The starting design is a 123-residue nanobody that sits across several strands and neighbouring loops of its target, a DUF4279 domain-containing protein from Gemmata. All structures and binding outcomes described here are computed, and none comes from an assay.

Target sequence: MPGCVLRVDGAEFDPDAFLSASGLVTDTIYHRGDRRSARAIHTTSGFTALVCDEDENGFAGQVRSAIQYLHANSAALSHLRSCPGIAAVLDFGCDFPVQEVAGRFYQLPLALLTECTALGIEIELSVYATQ

Starting nanobody: QVQLQESGGGLVQAGGSLRLTCALSERISDSDALGWFRQPPGKEREFVASLRYFGILTHYTDSVKGRFTISRDNAENTLYLQMNSLKTEDTAVYYCAAIVRIGYPDGTTKTYWGQGTQVTVSS

Numbering runs sequentially along each chain and follows no antibody scheme. CDR2 supplies much of the interface: Y53 lies against target V5, R7, T48 and D91, R52 engages target D91 and Y128, and S50, I56, L57 and H59 add further packing. In CDR1, R27 meets target R36. A33 and, in CDR3, I99 rest on target M1 and Y128, while R101 pairs with target E124. Each variant is built on the best design so far, called the reference, and compared with it.

## Variant 1: position 53

The mutation is Y to L at position 53, where the tyrosine packs against the target's strands and hydrogen-bonds to target R7 and D91. According to the prediction, this variant binds far worse than the reference, and it is discarded. No reliable bound arrangement emerges. Leucine is hydrophobic but has neither a flat ring nor a hydroxyl, which probably suits this partly charged patch poorly.

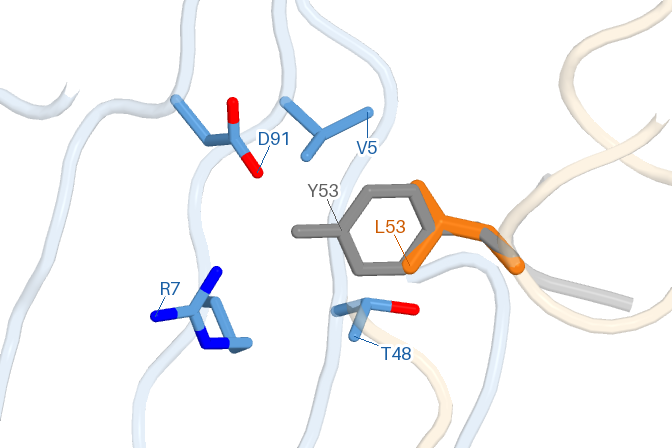
Y to L at position 53, with the old side chain in gray, the new one in orange, and target V5, R7, T48 and D91 in blue. In every panel, a dashed line is a polar contact in that particular model; some don't hold up in repeat predictions, and the text doesn't count them.

## Variant 2: positions 31, 53 and 54

This variant combines S to N at position 31, Y to D at position 53 and F to G at position 54. Beside the well-packed Y53, S31 only grazes target R7, D91 and Y128, and F54 grazes target T28. Once these mutations are made, the binder is expected to grip far more loosely, so the reference stands. The complex cannot be modelled with confidence. An aspartate near target D91 may be repelled, although its effect is not isolated.

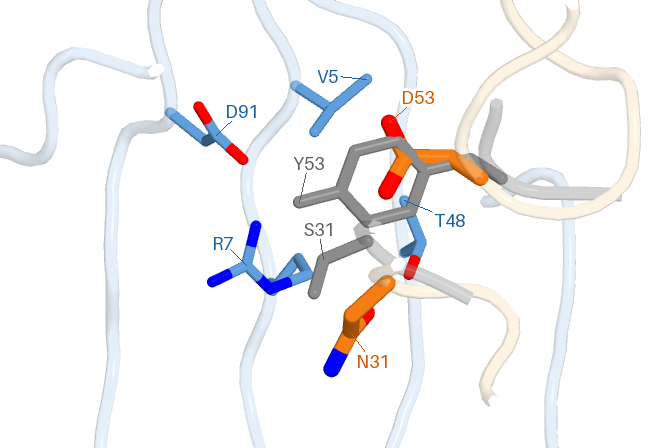
Y to D at position 53 and S to N at position 31, with target V5, R7, T48 and D91.

## Variant 3: positions 50, 101 and 104

The mutations are S to G at position 50, R to Y at position 101 and Y to L at position 104. S50 rests on target M1, R101 pairs with target E124 close to the like-charged R7, and Y104 brushes target E122 and E124. Predicted engagement persists essentially unchanged, and the reference is kept. G50 hardly reaches target M1, Y101 and L104 find no lasting partner, and binder K65 gains a salt bridge to target E54. Losing the R101 pairing may be offset by this bridge or by reduced repulsion.

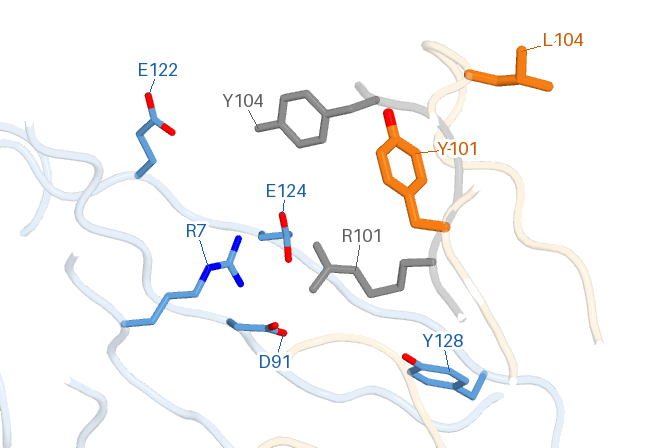
R to Y at position 101 and Y to L at position 104, with target R7, D91, E122, E124 and Y128.

## Variant 4: positions 50, 54 and 57

Here S to R at position 50 joins F to W at position 54 and L to R at position 57. S50 touches target M1, F54 skims target T28, and L57 covers target G3 and V5. The combination impairs predicted binding and is dropped. R50 forms a salt bridge with target D95 and R57 with target D91, both reach target Y128, and W54 has no stable contact. However, binder A33, R52 and I99 all lose their packing on Y128, suggesting that the arginines displace interactions worth more than those they add.

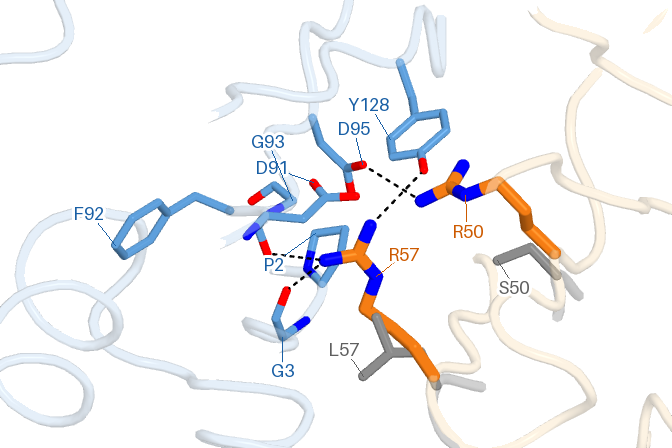
L to R at position 57 and S to R at position 50, with target residues including G3, D91, D95 and Y128.

## Variant 5: position 27

The single mutation is R to W at position 27, where the arginine lies against target R36. The variant probably binds more tightly, by the computation, and becomes the reference. W27 packs against target R36 and A40. The likely benefit is that a neutral aromatic ring can lie along an arginine without the repulsion between two positive charges.

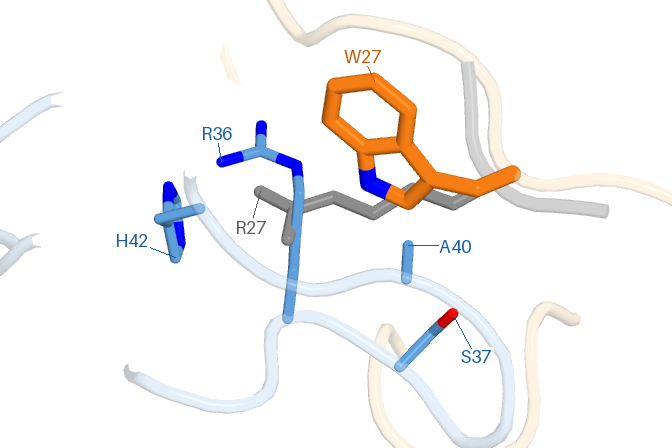
R to W at position 27, with target R36, S37, A40 and H42.

## Variant 6: position 52

The mutation is R to V at position 52. In the reference, R52 rests on target M1 and Y128, forms a salt bridge with D91 and hydrogen-bonds to S126 and Y128. The change seems to hurt predicted binding severely and is rejected. No dependable placement is found, plausibly because a short, uncharged valine can replace none of the polar interactions.

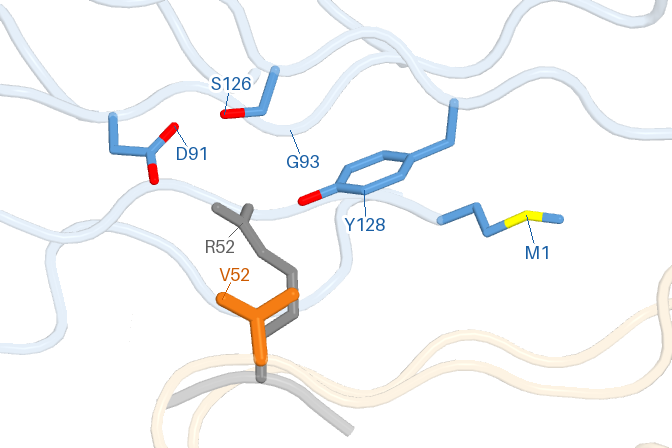
R to V at position 52, with target M1, D91, G93, S126 and Y128.

## Variant 7: positions 33, 53 and 101

This variant carries A to S at position 33, Y to L at position 53 and R to T at position 101. A33 touches target M1 and Y128, Y53 occupies its strand patch, and R101 now pairs with both target D91 and E124. The prediction has it binding far worse than the reference, which stays. Its position on the target is uncertain. L53 alone could account for the loss, as in variant 1, though the other mutations may contribute.

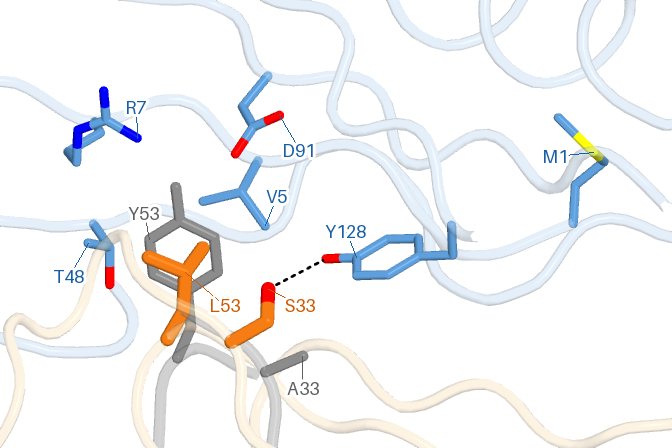
Y to L at position 53 and A to S at position 33, with target M1, V5, R7, T48, D91 and Y128.

## Variant 8: positions 53, 54 and 99

The mutations are Y to G at position 53, F to G at position 54 and I to Y at position 99. Y53 bonds to target R7 and D91, F54 has no persistent contact, and I99 rests on target Y128. With these in place, the modelled grip is looser, and none is retained. G53 merely brushes target T48, and binder R52 loses its hydrogen bonds to target S126 and Y128. Y99 packs against target M1 and Y128, while binder D30 and S31 engage target T48 and R7, which may explain why the loss is milder than with leucine or aspartate at 53.

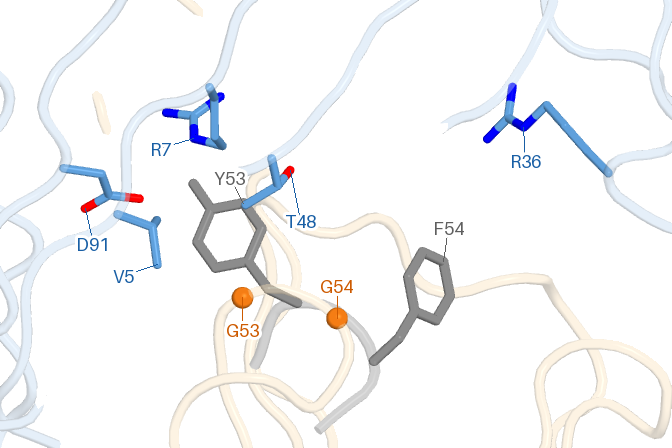
Y to G at position 53 and F to G at position 54, with target V5, R7, R36, T48 and D91.

## Variant 9: positions 29 and 109

S to V at position 29 accompanies T to N at position 109. The old residues lightly touch target R36 and Y128, respectively. Computed engagement stays about level, leaving the reference in place. V29 still only grazes target R36, and N109 holds no contact. Binder W27 gains target S37 while R101 loses target D91. Both mutated positions appear peripheral.

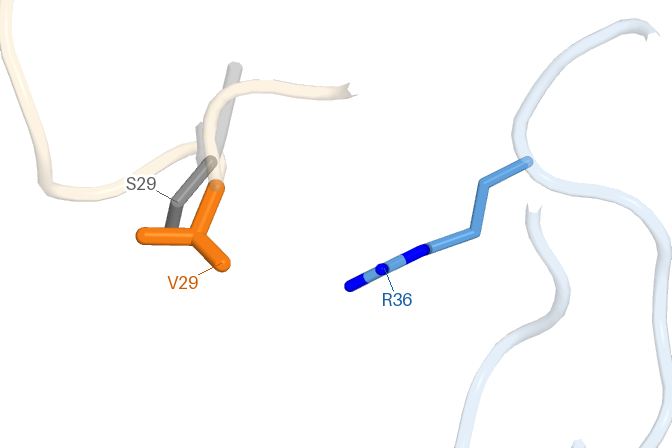
S to V at position 29, with target R36.

## Variant 10: positions 28, 54 and 57

This variant has I to N at position 28, F to G at position 54 and L to Y at position 57. Of the old residues, only L57 makes steady contact, with target G3 and V5. The set greatly impairs predicted binding and is discarded. No trustworthy complex results. Tyrosine may be too bulky at 57, or losing I28 may disturb CDR1, but the causes cannot be separated.

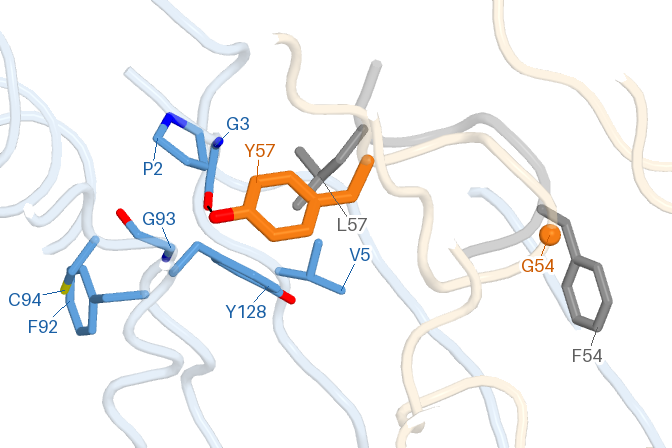
L to Y at position 57 and F to G at position 54, with target residues including P2, G3, V5 and Y128.

## Variant 11: positions 33 and 56

The mutations are A to K at position 33 and I to L at position 56. A33 touches target M1 and Y128, and I56 touches target D27 and L50. This pair is predicted to bind more tightly and is carried forward. K33 keeps the same partners, and L56 retains target D27. Binder W27 gains target S37, and L57 takes over from S50 in packing against target M1. Lysine's long aliphatic stem may improve the fit, but the contacts do not clearly explain the gain or assign it to either mutation.

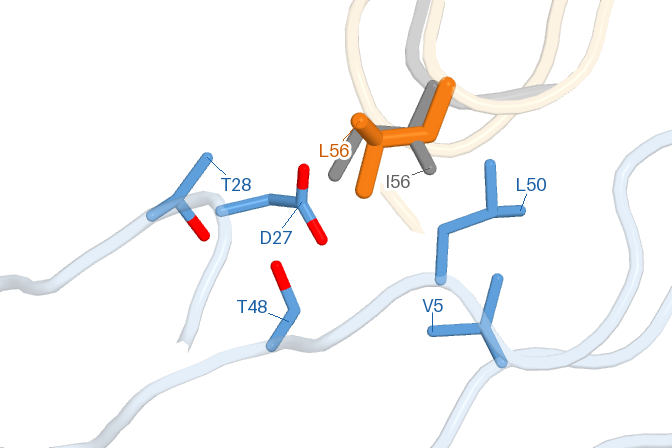
I to L at position 56, with target V5, D27, T28, T48 and L50.

## Variant 12: positions 27 and 33

W to R at position 27 is combined with K to I at position 33. W27 lies on target R36 and S37, and K33 on target M1 and Y128. The changes seem to hurt modelled binding badly, and neither is kept. The binder has no well-defined placement. Repulsion from target R36 presumably returns, and a branched isoleucine may fit poorly where alanine and lysine are accommodated.

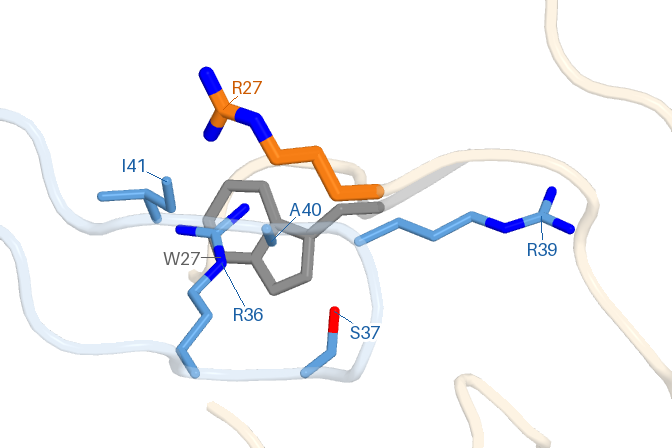
W to R at position 27, with target R36, S37, R39, A40 and I41.

## Variant 13: position 27

W to R at position 27 is now made alone, removing the ring from target R36 and S37. According to the prediction, binding is worse, so W27 remains. R27 packs against target R36 and A40 and hydrogen-bonds to the backbone of target I41, but this apparently fails to offset the adjacent like charges. The larger loss in variant 12 suggests that I33 adds its own penalty there.

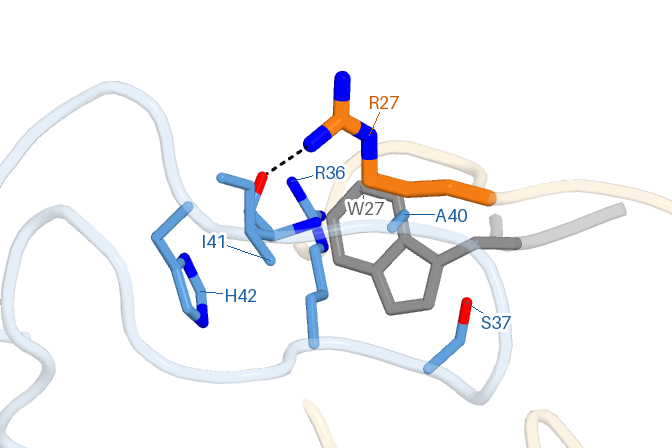
W to R at position 27, with target R36, S37, A40, I41 and H42.

## Variant 14: positions 27, 31 and 53

The mutations are W to R at position 27, S to N at position 31 and Y to D at position 53. W27 covers target R36 and S37, S31 skims target R7, D91 and Y128, and Y53 contacts target V5, R7, T48 and D91. Once they are made, the expected grip is far looser, and the reference stands. N31 meets target R7, D53 touches target V5, and binder F54 gains packing, but R52 loses its hydrogen bond to target Y128. Two like-charge pairs, R27 with target R36 and D53 with target D91, probably contribute to the loss.

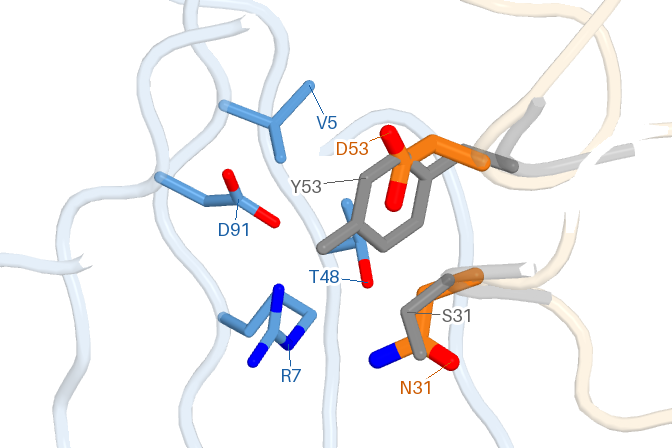
Y to D at position 53 and S to N at position 31, with target V5, R7, T48 and D91.

## Variant 15: positions 54, 59 and 106

This variant combines F to G at position 54, H to R at position 59 and D to S at position 106. H59 rests on target M1, while F54 and D106 lack stable contacts. Predicted engagement intensifies, and all three mutations are kept. R59 forms a salt bridge with target D95, G54 and S106 have no steady partner, and W27 loses target S37. The new charge pair is a plausible explanation, although no variant isolates it.

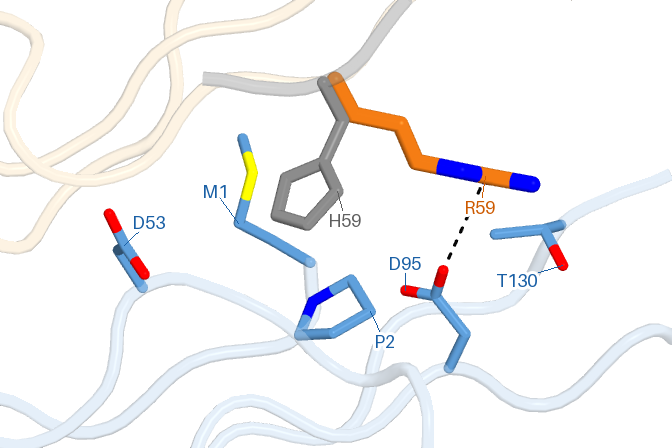
H to R at position 59, with target M1, P2, D53, D95 and T130.

## The resulting design

Variant 15 is the best design overall, with a confidently modelled interface and far better predicted binding than the start. It differs from the start by W27, K33, G54, L56, R59 and S106.

Final sequence: QVQLQESGGGLVQAGGSLRLTCALSEWISDSDKLGWFRQPPGKEREFVASLRYGGLLTRYTDSVKGRFTISRDNAENTLYLQMNSLKTEDTAVYYCAAIVRIGYPSGTTKTYWGQGTQVTVSS

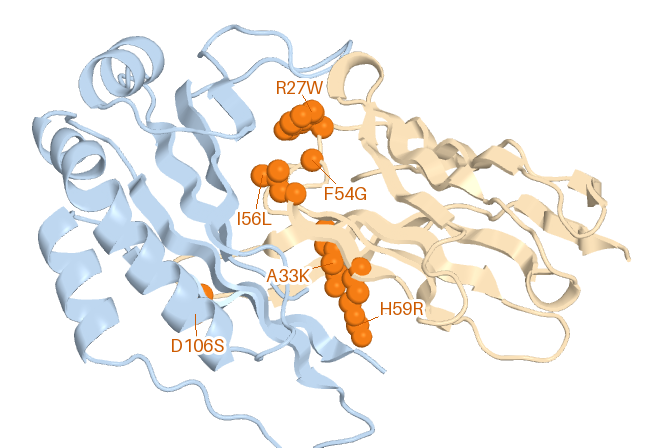
The whole final complex, with the target in pale blue, the binder in pale orange and the side chains that differ from the start as orange spheres.

The predictions favor a binder anchored by R52 and Y53: a long cation reaching target D91, S126 and Y128, beside a hydrogen-bonding aromatic ring over target V5, R7, T48 and D91. They favor tryptophan at 27 against target R36, and packing on target Y128 from K33 and I99. With less certainty, because these positions change only in combinations, they favor leucines at 56 and 57 and an arginine at 59 facing target D95. Binder positions 29, 54, 101, 104, 106 and 109 appear more tolerant. They disfavor valine at 52, loss of the tyrosine at 53, like charges beside target R36 or D91 and, tentatively, isoleucine at 33 or large residues at 50 and 57, where new salt bridges can come at the cost of packing around target Y128.